Student: How does a binder grip a helical surface where greasy side chains lie among positively charged ones? The target is LYR motif-containing protein 4B from Salmonidae, possibly one domain of it, and the design is a 64-residue minibinder.

Target: MAACTAQVLSLYRKLMKESNKFPSYNYRTYALRRVQDAFRANRSVEDPKMVEQLLNQGRDNLDMIRRQVAIGKMYPTQKTIVEG

Starting binder: SSPEREMMDLVVEVYGEIDSPRVKEALARLREVMNGPEFDSPEAREKALLDLFDAVDEAEEQAA

Modelled complex:
Amino acid sequence: MAACTAQVLSLYRKLMKESNKFPSYNYRTYALRRVQDAFRANRSVEDPKMVEQLLNQGRDNLDMIRRQVAIGKMYPTQKTIVEG
Amino acid sequence: SSPEREMMDLVVEVYGEIDSPRVKEALARLREVMNGPEFDSPEAREKALLDLFDAVDEAEEQAA
Repeated sequence: MAACTAQVLSLYRKLMKESNKFPSYNYRTYALRRVQDAFRANRSVEDPKMVEQLLNQGRDNLDMIRRQVAIGKMYPTQKTIVEG
Repeated sequence: SSPEREMMDLVVEVYGEIDSPRVKEALARLREVMNGPEFDSPEAREKALLDLFDAVDEAEEQAA
């Protein structure tokens, strides 16, 4: 319960901080909102199997955002994709 | 709204016991946003959360 919440919240923290690195204001704002919306939608999930799935999905999203941020810093006008 | 307040209450619950002045200050600002007119501003809520998350990361790095 509290421990599962802490794990999910720690991942949400990392997603928010990584999304905040996007150089484009519009894309950064969009990415941050998508991450917040996803967290709000899943805030009450306590089933350990569902929590594990959310953590796995969140970690995959974090890796994707990190790659997109790196690309955006190299090519600021290039389109990037953020999945919520 | 109820979902946003529930989320912020959860954040306060999870990080409320961290013994770090920066975390405590960021939590106080988050509570200000929760209880004042800035709660209607998504940008204000977002900024307060990001500032708190930076403080938490700093506290974890110092403990490591």

Tutor: It has to cover nonpolar groups while leaving charged ones a partner or access to water. Every structure and outcome we discuss is computed, not measured.

Student: Binder F53, in helix 3, rests against target Y12, R13, M16 and K17. What does F53D do?

Tutor: Predicted binding is much weaker, and no reliable pose emerges. A small, charged aspartate probably cannot replace a ring covering methionine and the hydrocarbon stems of basic residues.

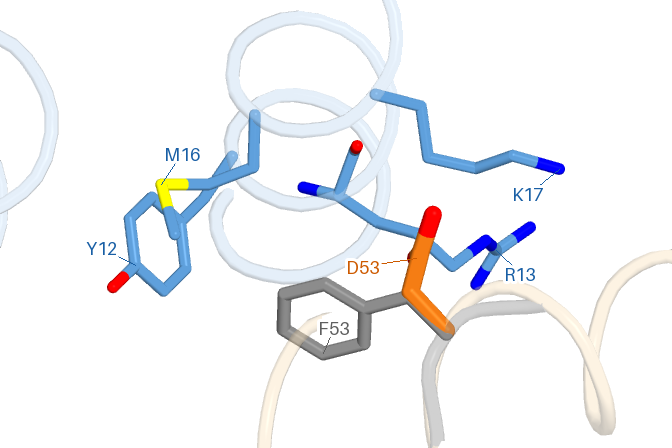
F53D overlaid on the baseline pose, with the old side chain gray, the new one orange, and target Y12, R13, M16 and K17 blue. Here and below, any dashes link polar atoms that lie close in one sampled model; the description keeps to bonds found in a majority of the models.

Student: In helix 1, binder E4 leans on target R40. What about E4T?

Tutor: This candidate is predicted to bind more tightly and becomes the baseline. Threonine only grazes R40, so the contacts don't explain the gain.

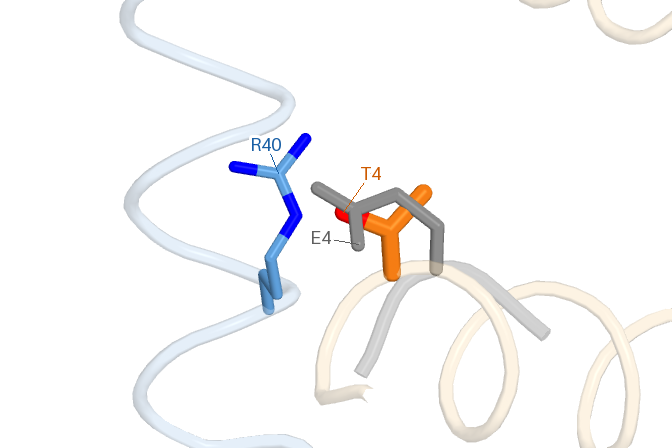
E4T beside target R40.

Student: M7Q/F53M changes that same ring and binder M7, which touches target F39 and R40. How does it fare?

Tutor: Predicted binding is greatly reduced, with no dependable placement. Added polarity or the missing ring could each spoil nonpolar packing.

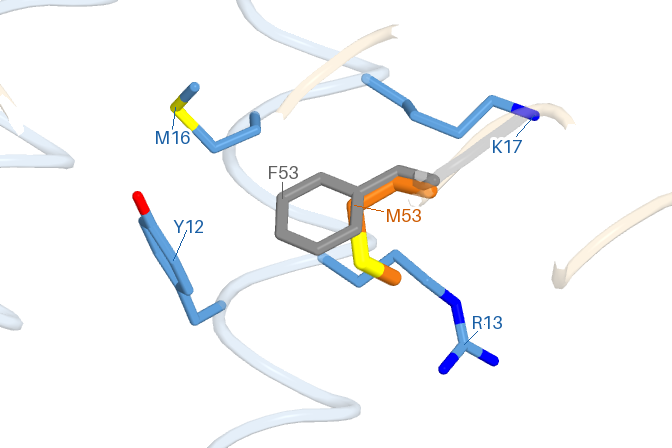
F53M on the baseline pose, with target Y12, R13, M16 and K17.

Student: Binder E46, in helix 3, touches target L32 and hydrogen-bonds to Q36. And E46Q?

Tutor: The mutation is predicted to be deleterious. Both contacts persist, though binder E6 stops packing against target R43. Negative charge may be useful near this basic surface.

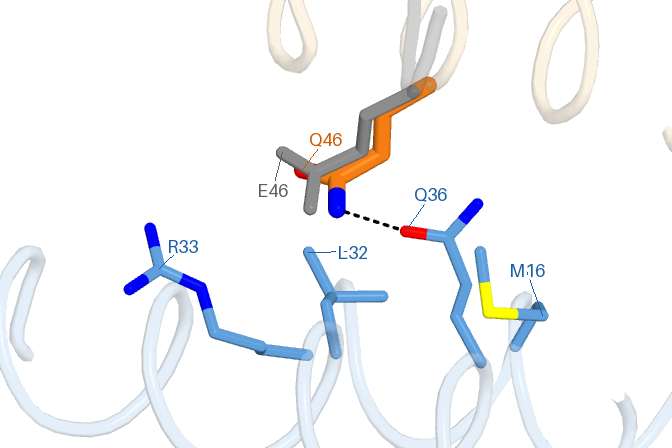
E46Q with target M16, L32, R33 and Q36.

Student: In helix 1, binder E6 forms a salt bridge with target R43, and V14 meets target L9. What of E6Y/V14E?

Tutor: Predicted binding is improved, and both mutations carry forward. Y6 lies against R43 without the bridge, while E14 touches target A6 and L9. Neither can be credited alone.

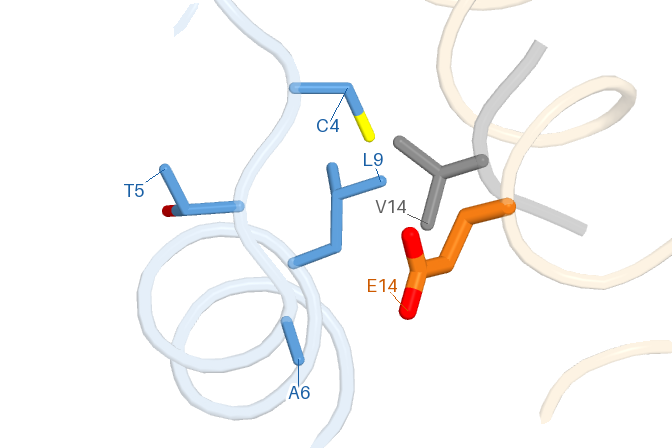
V14E with target C4, T5, A6 and L9.

Student: Binder Y15 hydrogen-bonds to target R13, E60 pairs with that arginine, and E43 hydrogen-bonds to target Y25. What follows from Y15K/E43D/E60Y?

Tutor: Much weaker predicted binding, without a trustworthy pose. R13 plausibly loses two partners and gains a repelling lysine.

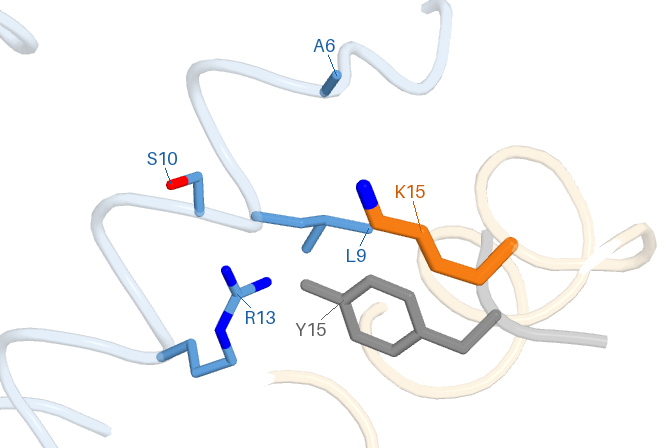
Y15K on the baseline pose, with target A6, L9, S10 and R13.

Student: Consider P3Y/M7N/E14F, along helix 1. P3 touches target R40 and R43, M7 touches target Y12, F39 and R40, and E14 touches target A6 and L9.

Tutor: It is predicted to bind far more weakly. The new rings retain their positions' contacts, but N7 leaves Y12 and F39 and hydrogen-bonds to the backbone of target Q36. Lost nonpolar packing is one possible cause.

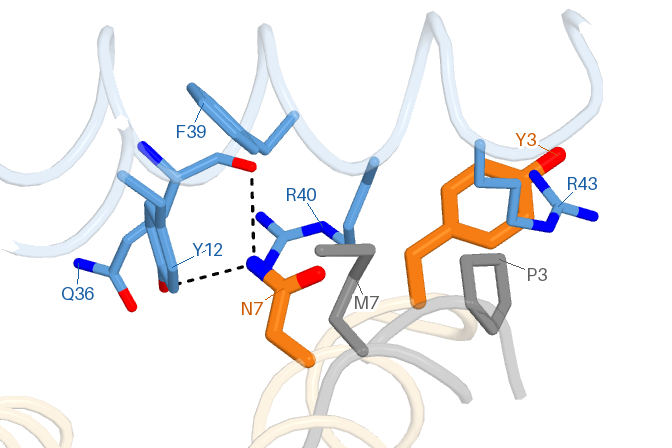
M7N/P3Y with target Y12, Q36, F39, R40 and R43.

Student: Binder Y6 rests on target R43, L10 hardly reaches target L9, and E46 now bonds with target R33 and Q36. What about Y6E/L10A/E46D?

Tutor: Predicted binding is stronger, making this the baseline. E6 regains the R43 salt bridge, A10 fits against target L9 and F39, and D46 keeps only the Q36 hydrogen bond. The binder's N-terminus also gains contacts, S1 with target R40 and P3 with target Q36 and D37. Smaller side chains may let helix 1 settle better, though no mutation is isolated.

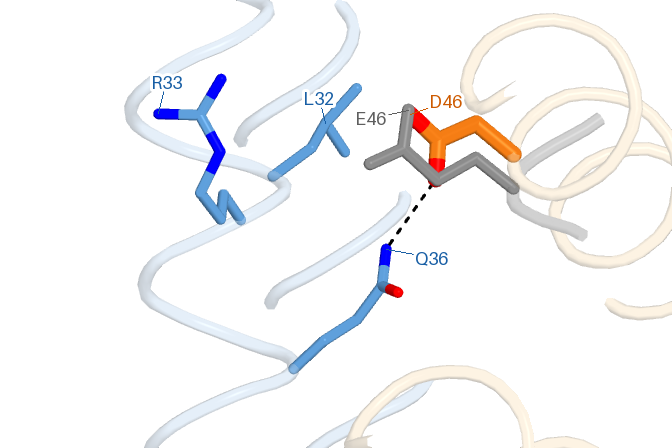
E46D with target L32, R33 and Q36.

Student: E6R/E14L replaces the binder's partners for target R40 and R43, and for target A6 and L9. What happens?

Tutor: Predicted binding is sharply reduced. L14 keeps its neighbors, but R6 only brushes R43, and the new N-terminal contacts vanish. Charge repulsion probably contributes.

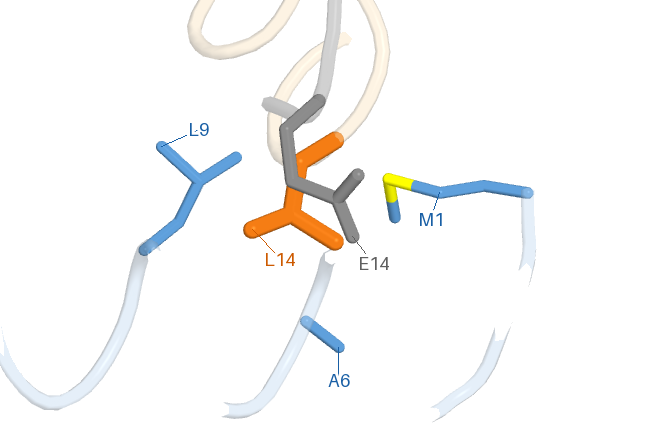
E14L with target M1, A6 and L9.

Student: Binder M7 now sits against target M16, Q36 and F39, and binder L49 also meets M16. And M7Y/L49I?

Tutor: Predicted binding is essentially unchanged, so the baseline stays. Y7 touches target Q36, F39 and R40, while I49 makes little contact. New salt bridges to target R40 and R43 may offset lost N-terminal contacts.

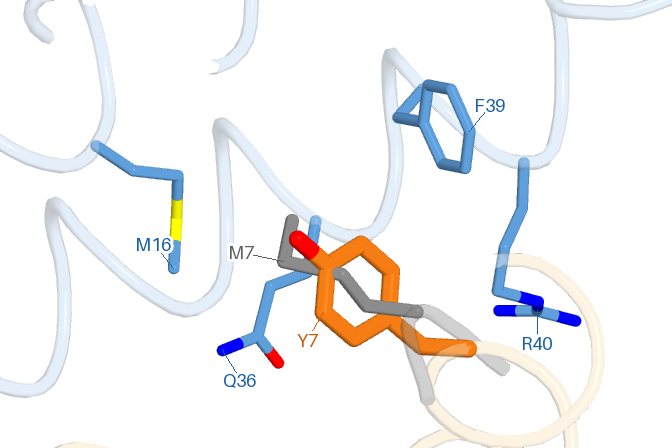
M7Y with target M16, Q36, F39 and R40, the old binder overlaid on the new pose.

Student: What about E43A/E60H, at the helix 3 glutamates that bond with target Y25 and R13?

Tutor: The pair is predicted to be deleterious. A43 has no lasting contact, H60 scarcely reaches R13, and N-terminal contacts are lost. Either missing polar link could matter.

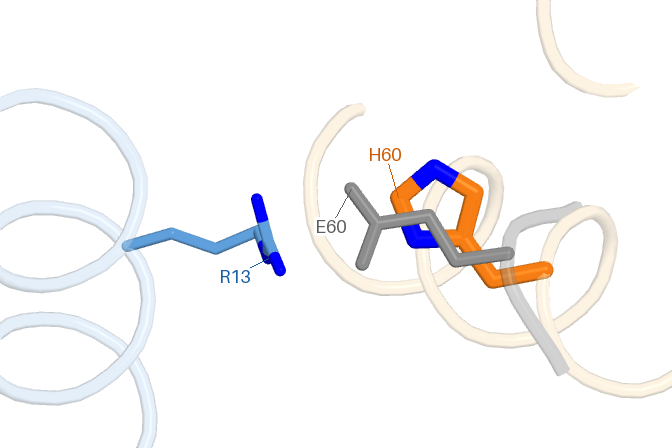
E60H beside target R13.

Student: Binder V56 lies against target R13. What does V56I do?

Tutor: It is predicted to bind more weakly. Isoleucine still touches R13, but binder V11 loses target L9. The extra bulk may nudge the helices, though that is uncertain.

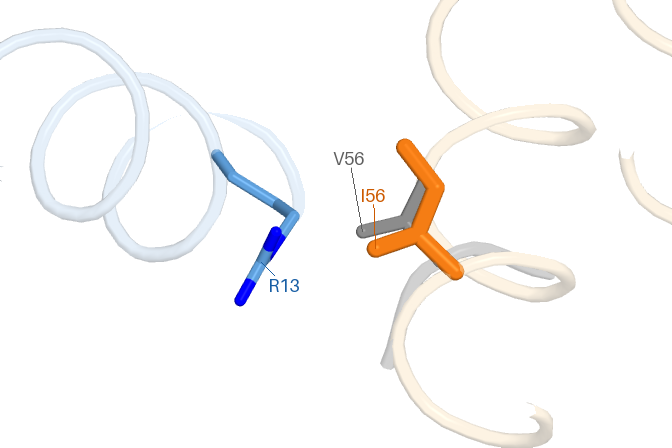
V56I beside target R13.

Student: E43V/L49Y/D57T alters helix 3's hydrogen bond to target Y25, its contact with M16, and its salt bridges to R13 and K17. The result?

Tutor: Predicted binding is far weaker. V43 and Y49 make only glancing contact, while T57 hydrogen-bonds to R13 and K17. Looser packing and lost charge pairing may both contribute.

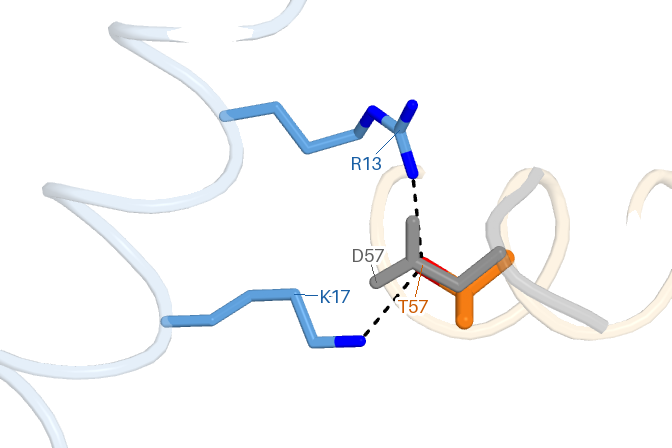
D57T with target R13 and K17.

Student: Binder P3 touches target Q36, D37 and R40, E6 holds target R43, and M7 meets target M16, Q36 and F39. How does P3R/E6W/M7V fare?

Tutor: It is predicted to be strongly deleterious. R3 pairs with D37 but approaches positively charged R40, W6 packs without a salt bridge, and V7 touches only target Y12. The new contacts apparently cannot repay those lost.

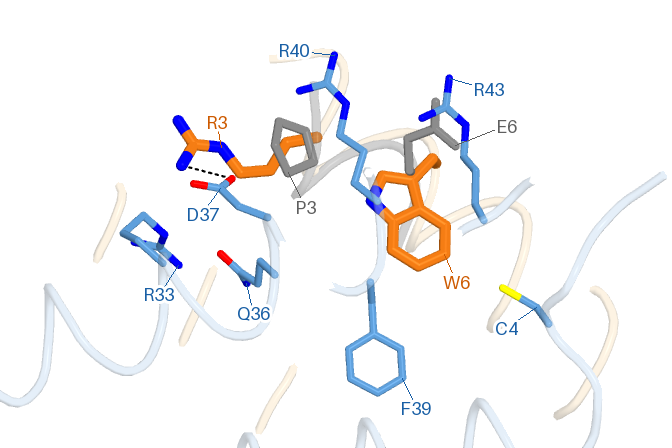
E6W/P3R with target residues including C4, D37, F39, R40 and R43.

Student: Binder Y15 lies against target L9 and R13, hydrogen-bonding to the latter. What of Y15V?

Tutor: Predicted binding is greatly reduced. Valine keeps only L9, the binder shifts, and N-terminal contacts disappear. Tyrosine's reach to R13 seems to help position the whole binder.

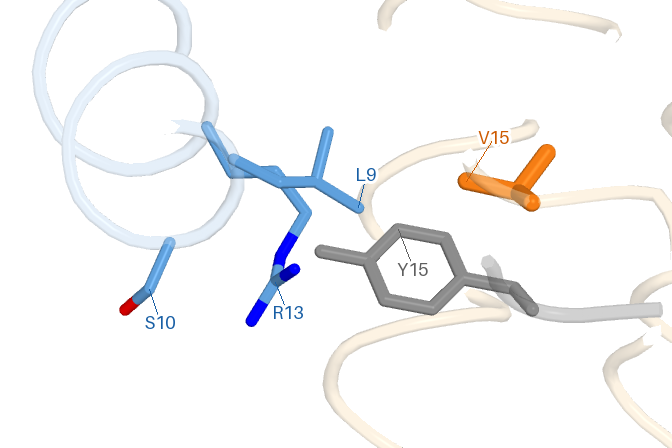
Y15V with target L9, S10 and R13.

Student: And M7Q/D57E, where methionine meets target M16, Q36 and F39, and aspartate bridges target R13 and K17?

Tutor: This candidate is predicted to bind much more weakly, and its pose is uncertain. Glutamine may be too polar, or glutamate too long despite keeping the charge.

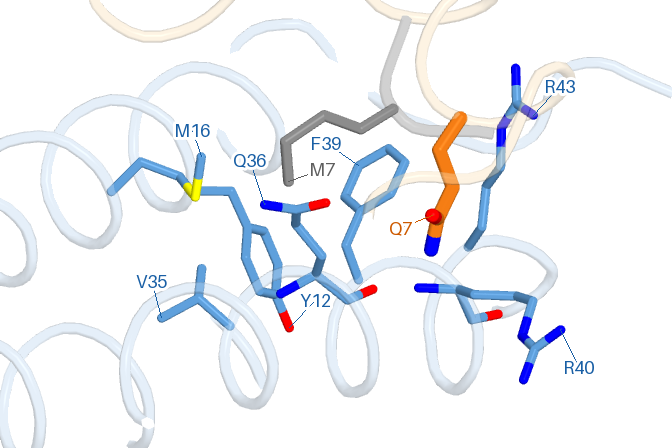
M7Q on the baseline pose, with target residues including Y12, M16, Q36 and F39.

Student: Binder E6 pairs with target R43, V11 touches target L9, and L50 covers target M16, K17 and N20. What about E6D/V11I/L50Q?

Tutor: Predicted binding is much weaker. D6 and I11 hardly touch their partners, and Q50 retains only N20. A shorter acid and reduced cover over M16 are plausible causes.

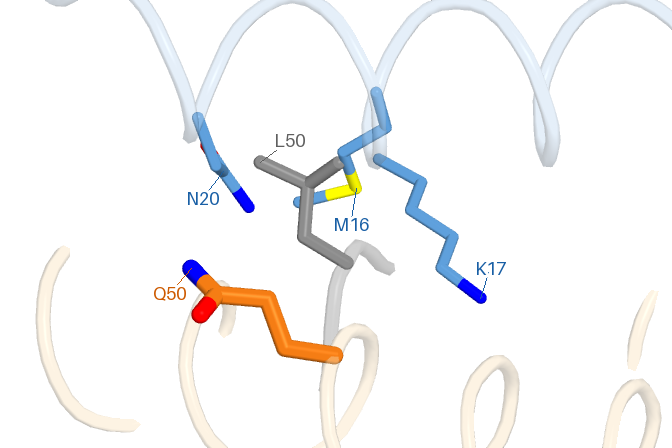
L50Q with target M16, K17 and N20.

Student: Which design comes out best overall?

Tutor: The one carrying E4T/L10A/V14E/E46D, with position 6 back to glutamate. It is predicted to bind far more tightly than the start, with a confidently modelled interface.

Final binder: SSPTREMMDAVVEEYGEIDSPRVKEALARLREVMNGPEFDSPEARDKALLDLFDAVDEAEEQAA

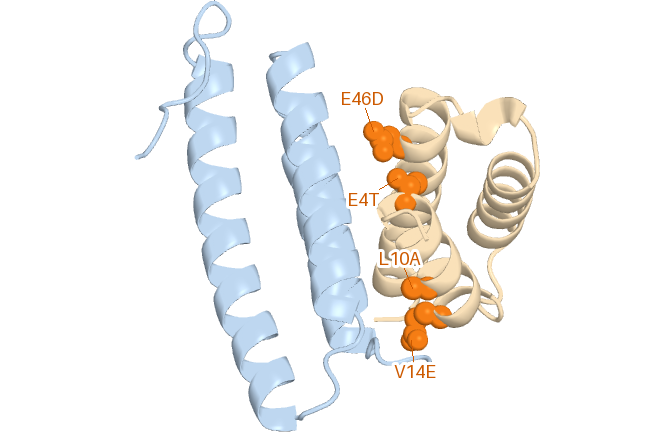
The final complex, with the target pale blue, the binder pale orange, and side chains differing from the start as orange spheres.

Student: So what does this target want from a binder?

Tutor: The predictions favor a nonpolar center bordered by acids. Single mutations support binder F53 over target M16 and its basic neighbors, Y15 reaching target R13, valine over isoleucine at 56, threonine over glutamate at 4, and an acid at 46.

Combined mutations give less certain support to a sizable hydrophobic residue at binder position 7, a small one at 10, and leucine at 50. They also favor E6 facing target R43, E43 facing target Y25, and D57 and E60 around target R13. The modelled results argue against removing the rings at 15 and 53, placing polar amides at 7 or 50, or putting positive charges beside the target's arginines.